User: A tyrosine on one of the target's helices sits amid side chains from both antibody chains. The target is an AP2 domain-containing protein from Trichococcus, and the binder is an antibody Fv.

Target: MIFWLKSDKTNAEYTELNVYKRGILMGGISHHKDDDFWQWWVEGVGKKKTRKMYKEATEDEARRAVEYEI

Starting design: VH: QVQLKESGPGLVAPSQSLSITCTVSGLDIDDYSMNWVRQPPGKGLEWLGMITPTERISYNSTLKSRLSISKDNSKSQIFLKMNSLQTIDDARYYCVRLYSVEPSFDYWGQGTLVTVSA VL: QAVVTQESALTTSPGETVTLTCRSSTGAVTEDNYANWVQEKPDHLFTGLIGATSNRVPGVPARFSGSLIGDKAALTITGAQTEDEAIYFCALDYNRVWVFGGGTKLTVL

A model of the two together, with the target as the first chain:
Amino acid sequence: MIFWLKSDKTNAEYTELNVYKRGILMGGISHHKDDDFWQWWVEGVGKKKTRKMYKEATEDEARRAVEYEI
Amino acid sequence: QVQLKESGPGLVAPSQSLSITCTVSGLDIDDYSMNWVRQPPGKGLEWLGMITPTERISYNSTLKSRLSISKDNSKSQIFLKMNSLQTIDDARYYCVRLYSVEPSFDYWGQGTLVTVSA
Amino acid sequence: QAVVTQESALTTSPGETVTLTCRSSTGAVTEDNYANWVQEKPDHLFTGLIGATSNRVPGVPARFSGSLIGDKAALTITGAQTEDEAIYFCALDYNRVWVFGGGTKLTVL
């Protein structure tokens, strides 16, 4: 079972949603208000201190990208 | 212009290993799930496995013990290794993109024919 | 491993509507199986048509549509054309392990 929660990092300029599977944080999506794209990511992917970020044009596409990976 | 091109040995002796390379141009393989699919002569398609953007790998459950998939993003190449080939492994082997947002098998290579000499 | 079953062959005529089906041995096909449809033409020319049950790949003619009908995935060709004579494969995703069906040979006379 997966579920999405809005991150407490969300503010007027920046939206972040996190996805959990069996209560474990698996990844997320984010958007800066002036961007015409959404970013998505999966936990544990990327270099040691640098999260690897991917792009999709819409919130829905970013959600679906993460959900397929987890 | 997206192109997927498979390159393999053509002929393989029984019990030997197969190595096939898919060289990709016109897209960044780091962003897509890349798949291996085969078609034995006169038969249907058999999915072999895939490697995702986050480098998770999944395999056909009946062939898993003989398969290894990897990629080199810097060379834009995906690799298939299959061990212990027999004549039942005769097929055309294809490199295929899965666009995971759909998901859809939208770009197919031309395939490379592999024959295991009996 | 699951078995994915399709009609072996179907015959239609230009202008007719034809529906191809895709059945799972494990039960009803759902949206979680992300049903795909792929067309094979001579010589070994593969074209993706549909992903995620109903999403048309860009550039695919609108006469091709995908759906769930009862317990099966379905590909419907509304107004079949002679160039639609081909072999059609479906594929189902079982938790990131894909299985192709045996293929349906569509003849358009």
């Amino acid at each position: 079972m997966i579920f999405w929660l809005k991150s407490d990092k969300t503010n007027a300029e920046y939206t972040e949603l996190n996805v959990y599977k069996r209560g474990i944080l698996m990844g997320g999506i984010s958007h800066h208000k002036d961007d015409d794209f959404w970013q998505w990511w999966v936990e544990g992917v990327g270099k040691k201190k640098t999260r690897k970020m991917y792009k999709e044009a819409t919130e829905d596409e970013a959600r679906r990208a993460v959900e397929y990976e987890i | 212009q997206v192109q997927l091109k498979e390159s393999g040995p053509g002929l393989v002796a029984p019990s030997q290993s197969l190595s096939i390379t898919c060289t990709v141009s016109g897209l960044d393989i780091d962003d897509y799930s890349m798949n291996w699919v085969r078609q034995p002569p006169g038969k249907g398609l058999e999915w072999l496995g895939m490697i995702t953007p986050t480098e998770r790998i999944s395999y056909n459950s009946t062939l898993k013990s003989r398969l290894s998939i990897s990629k080199d993003n810097s060379k834009s190449q995906i690799f298939l290794k299959m061990n212990s080939l027999q004549t039942i492994d005769d097929a055309r082997y294809y490199c295929v993109r899965l666009y995971s947002v759909e998901p859809s098998f939208d770009y197919w290579g031309q395939g490379t024919l592999v024959t295991v000499s009996a | 491993q699951a078995v994915v079953t399709q009609e072996s062959a179907l015959t239609t005529s230009p202008g007719e509507t034809v529906t191809l089906t895709c059945r799972s041995s494990t039960g009803a096909v759902t949206e979680d199986n992300y049903a795909n449809w792929v067309q094979e033409k001579p010589d070994h020319l593969f074209t993706g048509l549909i992903g995620a049950t109903s999403n048309r790949v860009p550039g695919v003619p609108a006469r091709f549509s995908g759906s769930l009908i009862g317990d099966k995935a379905a590909l419907t060709i509304t107004g079949a054309q002679t160039e639609d004579e081909a072999i059609y494969f479906c594929a189902l995703d079982y938790n990131r392990v894909w299985v192709f069906g045996g293929g349906t040979k569509l003849t358009v006379l």

How do we judge edits to it?

Reply: Every structure and outcome here is computed, with no binding measured. Each round is compared with the template, the best design so far. That tyrosine is the target's Y68, numbering each chain sequentially.

User: Light-chain D93, in CDR-L3, hydrogen-bonds to the target's Y68. What does D93G do?

Reply: The predicted effect is strongly negative, and no reliable pose emerges. Glycine removes the carboxylate and may also loosen the loop.

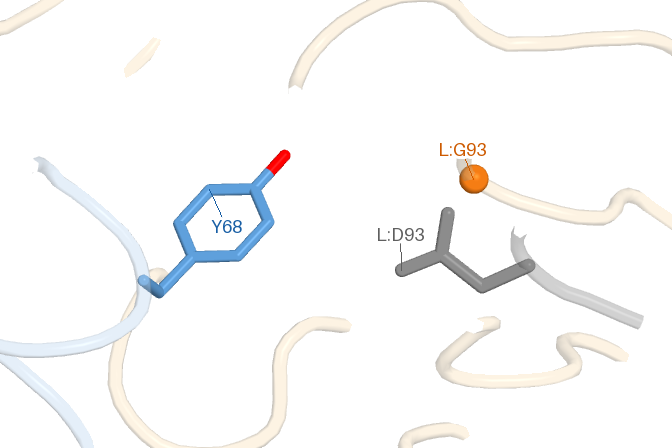
Light-chain D93G beside the target's Y68, with the old side chain gray, the new one orange and target residues blue. Dashes in these pictures mark polar contacts in a single prediction; some don't hold up in repeat predictions, and the text doesn't count them.

User: Heavy-chain L98, in CDR-H3, rests against the target's Y68. What about L98I?

Reply: It is predicted to be harmful, leaving the binding mode uncertain. Isoleucine is equally hydrophobic but branches next to the backbone, which may fit poorly here.

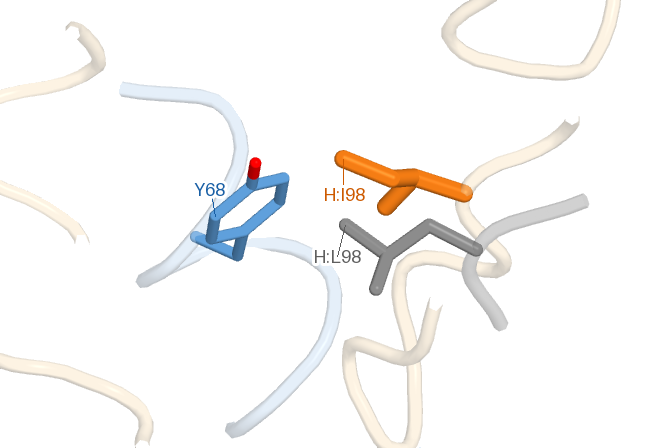
Heavy-chain L98I with the target's Y68.

User: Heavy-chain P53, in CDR-H2, contacts the target's Y54 and makes a backbone hydrogen bond to it. And P53G?

Reply: That is predicted to be neutral. Glycine loses the packing but keeps the hydrogen bond, so the ring seems dispensable. The template keeps proline.

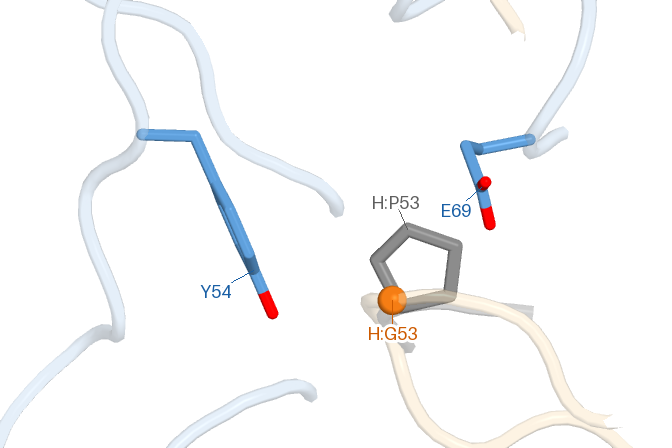
Heavy-chain P53G with the target's Y54 and E69.

User: Next is heavy-chain P103M/light-chain R96K. Both original residues lie against the target's Y68, and R96 also hydrogen-bonds to the backbone of E67 and Y68.

Reply: The pair is predicted to be very deleterious, with no dependable pose. Methionine lacks proline's rigidity and lysine lacks arginine's broad hydrogen-bonding group; either could be responsible.

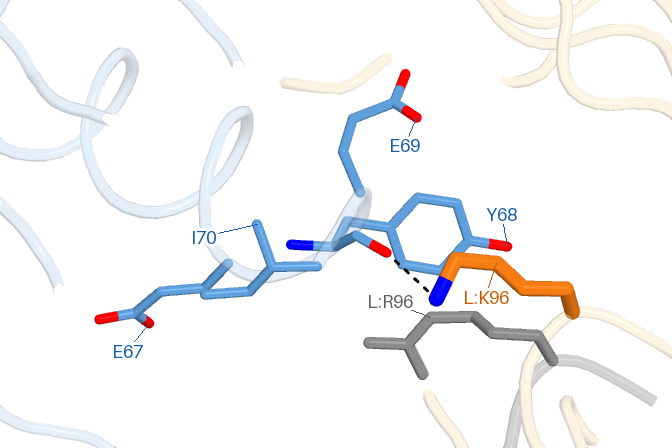
Light-chain R96K with the target's E67, Y68, E69 and I70.

User: Heavy-chain T54 nestles among the target's V42, V45, Y54 and E69, hydrogen-bonding to E69. How does T54K fare?

Reply: Its predicted effect is strongly negative, and the model cannot place the antibody confidently. A long, charged side chain probably suits this partly hydrophobic niche poorly, despite the nearby glutamate.

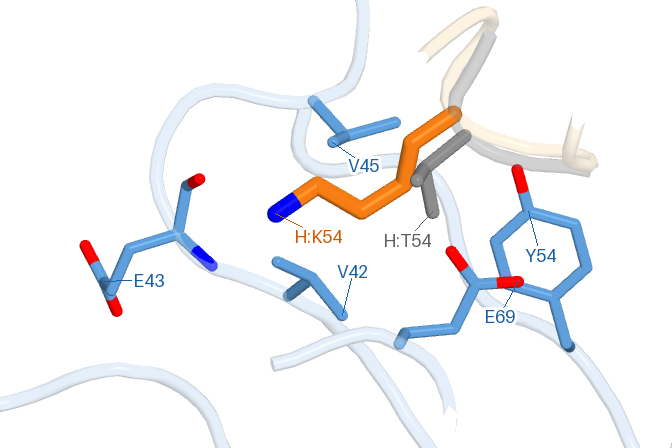
Heavy-chain T54K, laid onto the earlier design's pose, with the target's V42, V45, Y54 and E69.

User: Heavy-chain L98 and S100 both touch the target's Y68. What happens with L98V/S100L?

Reply: Together they are predicted to be very harmful, giving no trustworthy pose. Valine branches early, as isoleucine does, but its effect cannot be separated from that of S100L.

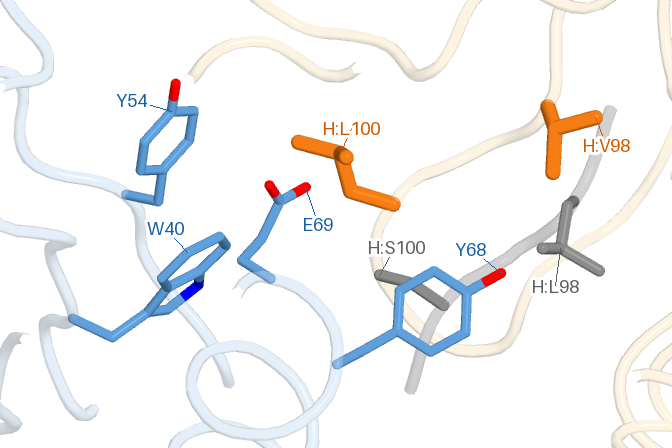
Heavy-chain L98V/S100L with the target's W40, Y54, Y68 and E69.

User: And heavy-chain S100I alone, replacing that same serine against the target's Y68?

Reply: It is predicted to be beneficial and joins the template. Isoleucine reaches the target's W40, A65 and E69 as well as Y68, probably filling hydrophobic space that serine leaves empty. That appears to outweigh losing hydrogen bonds from heavy-chain R56 and V101, and light-chain Y34's contact with Y68.

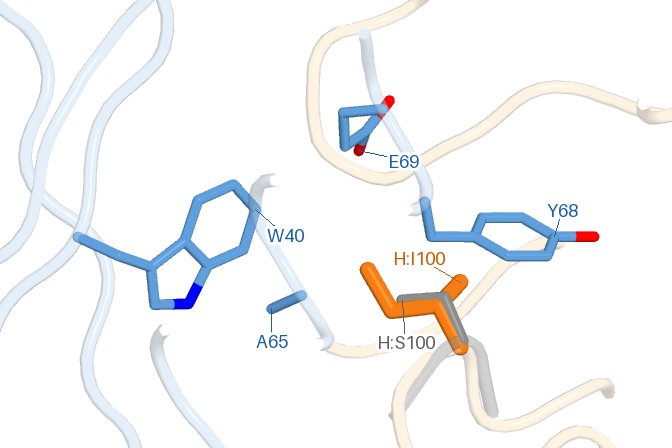
Heavy-chain S100I with the target's W40, A65, Y68 and E69.

User: Heavy-chain P103 leans on the target's Y68. What does P103L do?

Reply: The predicted effect is strongly negative. Leucine touches the target's R64 and Y68, but heavy-chain I100 loses W40 and E69, and heavy-chain Y99 loses its hydrogen bond to E56. Proline may hold CDR-H3 in shape for its neighbors.

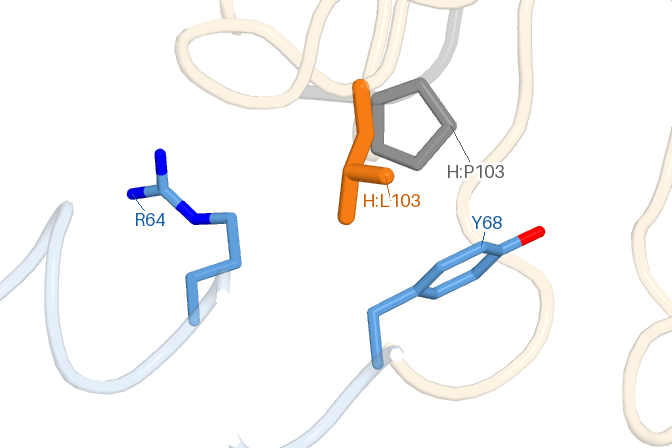
Heavy-chain P103L with the target's R64 and Y68.

User: What about heavy-chain Y99S, replacing the tyrosine that hydrogen-bonds to the target's E56?

Reply: It is predicted to be highly deleterious, and no convincing pose remains. Serine retains a hydroxyl but is probably too short to deliver it to the glutamate.

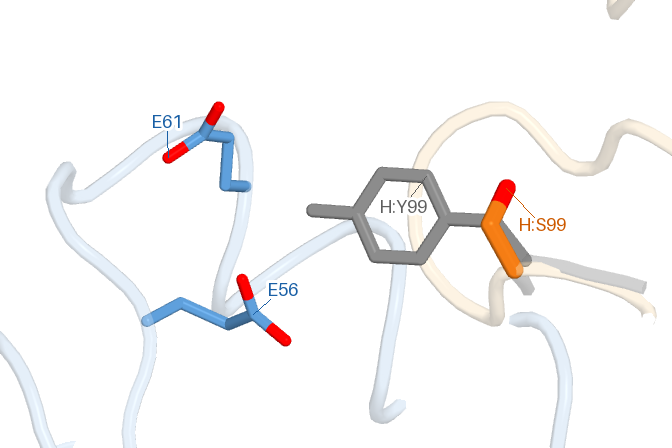
Heavy-chain Y99S with the target's E56 and E61.

User: Heavy-chain V101 sits against the target's E56, E61, R64 and A65. How about V101L?

Reply: That is predicted to be very harmful. Leucine gains a backbone hydrogen bond to R64 but leaves E56. Heavy-chain Y99 also loses its bond to E56, and heavy-chain I100 loses W40 and E69, suggesting that the extra bulk displaces the loop.

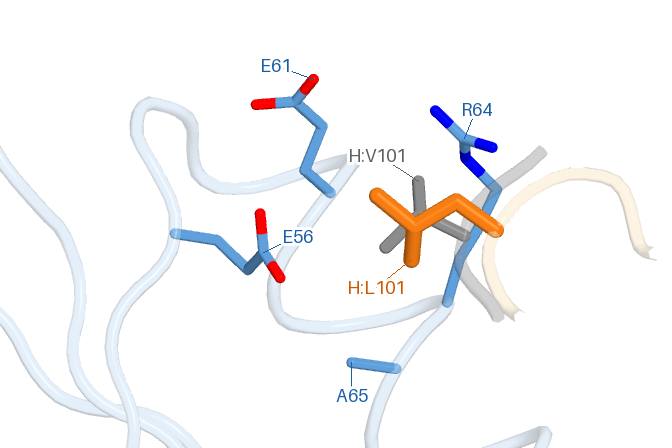
Heavy-chain V101L with the target's E56, E61, R64 and A65.

User: Back at heavy-chain L98, against the target's Y68, what does L98M do?

Reply: It is predicted to be harmless, with no clear gain, so leucine stays. Methionine only grazes Y68. Avoiding a branch beside the backbone may therefore matter more than the contact itself.

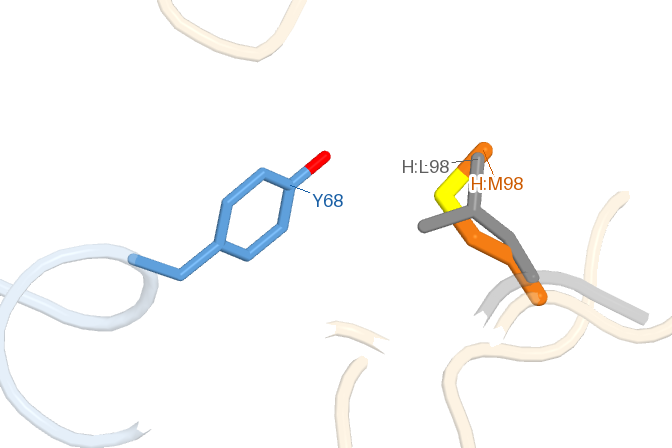
Heavy-chain L98M with the target's Y68.

User: Consider heavy-chain D30Y/light-chain W98F. D30, in CDR-H1, forms a salt bridge with the target's K52, and W98 hydrogen-bonds to its Y68.

Reply: The predicted effect is strongly negative. The new tyrosine packs against K52, while heavy-chain D31 takes over the salt bridge. Phenylalanine lacks tryptophan's hydrogen-bond donor and hardly reaches Y68. Heavy-chain M50 loses Y68, and heavy-chain P53 loses its bond to the target's Y54. Neither edit can be blamed alone.

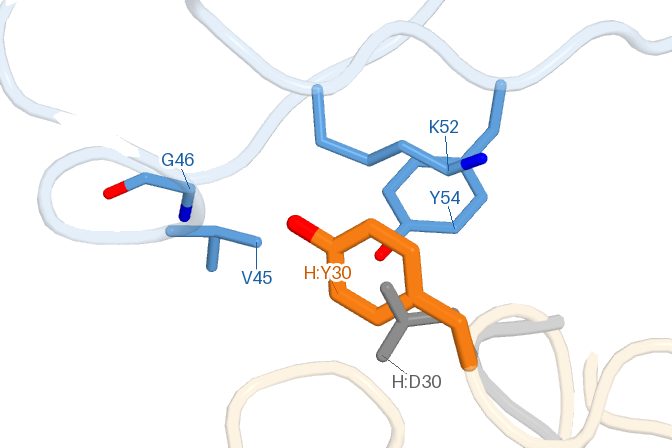
Heavy-chain D30Y with the target's V45, G46, K52 and Y54, the old binder laid onto the new pose.

User: What of heavy-chain T54H/V101R? T54 now touches the target's W40, V42, V45 and Y54 and hydrogen-bonds to E69, while V101 meets E56, E61, R64 and A65.

Reply: The combination is predicted to be severely deleterious, with no credible pose. Both replacements are bulkier and may crowd their sites, though their separate effects are unknown.

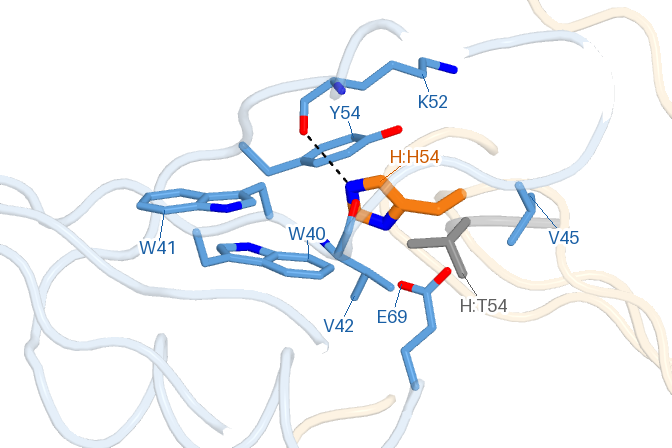
Heavy-chain T54H with the target's W40, V42, V45, Y54 and E69.

User: Heavy-chain P103F puts an aromatic ring where proline meets the target's Y68. What follows?

Reply: It is predicted to be harmful. Phenylalanine still contacts Y68, and heavy-chain R56 and light-chain D93 gain hydrogen bonds. However, heavy-chain I100 loses W40 and Y68, and heavy-chain Y99 loses its bond to E56, again suggesting that proline organizes the loop.

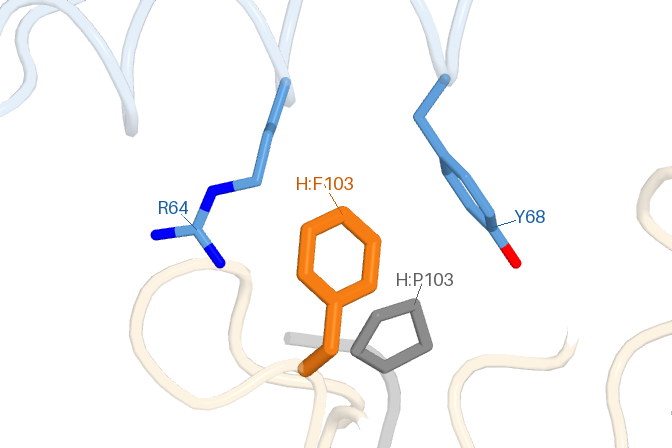
Heavy-chain P103F with the target's R64 and Y68.

User: And heavy-chain V101I, at the valine touching the target's E56, E61, R64 and A65?

Reply: Here the predicted effect is negative. Isoleucine keeps those contacts, but heavy-chain Y99 loses its bond to E56 and heavy-chain I100 loses E69. Even one added carbon seems too much, although valine-like branching may explain why it costs less than leucine.

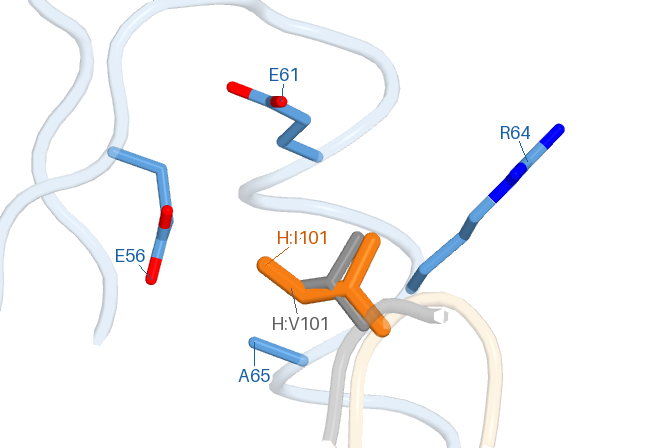
Heavy-chain V101I with the target's E56, E61, R64 and A65.

User: Heavy-chain T52, in CDR-H2, touches and hydrogen-bonds to the target's E69. What does T52L do?

Reply: It is predicted to be helpful and is carried forward. Leucine gives up the hydrogen bond but packs against both Y68 and E69. Light-chain Y34 and D93 re-engage Y68, and heavy-chain R56 regains E69's backbone. Covering the tyrosine is probably worth more, especially as heavy-chain T54 still bonds to E69.

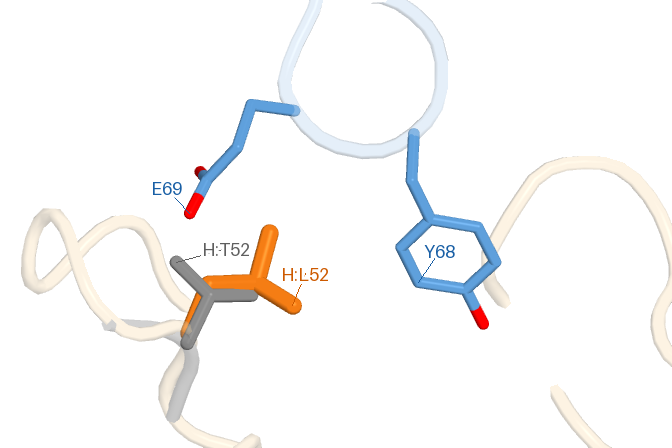
Heavy-chain T52L with the target's Y68 and E69.

User: How about heavy-chain D31N/E102Y? D31 has no stable target contact, and E102 forms a salt bridge with the target's R64.

Reply: The predicted effect is positive, and both enter the template. Asparagine just brushes the target's Y54, while the new tyrosine lies against E61 and R64. Broader packing may replace the salt bridge, and shedding negative charge may suit this glutamate-rich site, but neither edit is tested alone.

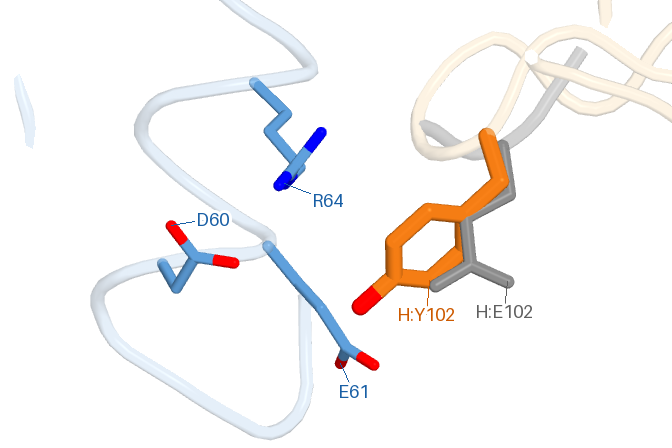
Heavy-chain E102Y with the target's D60, E61 and R64.

User: Which design comes out best overall?

Reply: The one carrying heavy-chain D31N/T52L/S100I/E102Y, with the light chain unchanged. Its modelled interface is confident, and it is predicted to bind far better than the start.

Final design: VH: QVQLKESGPGLVAPSQSLSITCTVSGLDIDNYSMNWVRQPPGKGLEWLGMILPTERISYNSTLKSRLSISKDNSKSQIFLKMNSLQTIDDARYYCVRLYIVYPSFDYWGQGTLVTVSA VL: QAVVTQESALTTSPGETVTLTCRSSTGAVTEDNYANWVQEKPDHLFTGLIGATSNRVPGVPARFSGSLIGDKAALTITGAQTEDEAIYFCALDYNRVWVFGGGTKLTVL

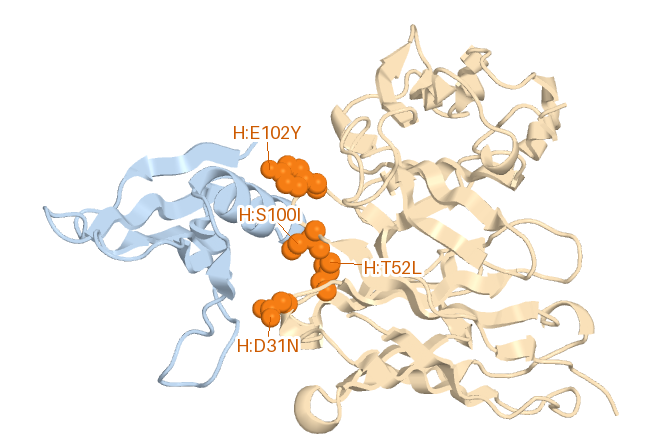
The whole final complex, target pale blue and binder pale orange, with side chains that differ from the start as orange spheres.

User: So what does this target want from a binder?

Reply: The predictions favor enclosing the target's Y68 with hydrophobic heavy-chain residues M50, L52, L98, I100 and P103, while light-chain D93, R96 and W98 supply hydrogen bonds. Heavy-chain I100 extends that packing to the target's W40 and A65.

Around this core, they favor a small, hydrogen-bonding heavy-chain T54 at the target's E69, a long heavy-chain Y99 reaching E56, and a compact heavy-chain V101 beside A65. Heavy-chain Y102 against the target's E61 and R64, and heavy-chain D30 paired with K52, belong to the best design but have no isolated test.

They disfavor removing light-chain D93 and, in the heavy chain, early branching at 98, shortening Y99, enlarging T54 or V101, and replacing P103. Added hydrophobic bulk is predicted to help where it fills space beside the target's Y68 while leaving CDR-H3's other contacts largely intact.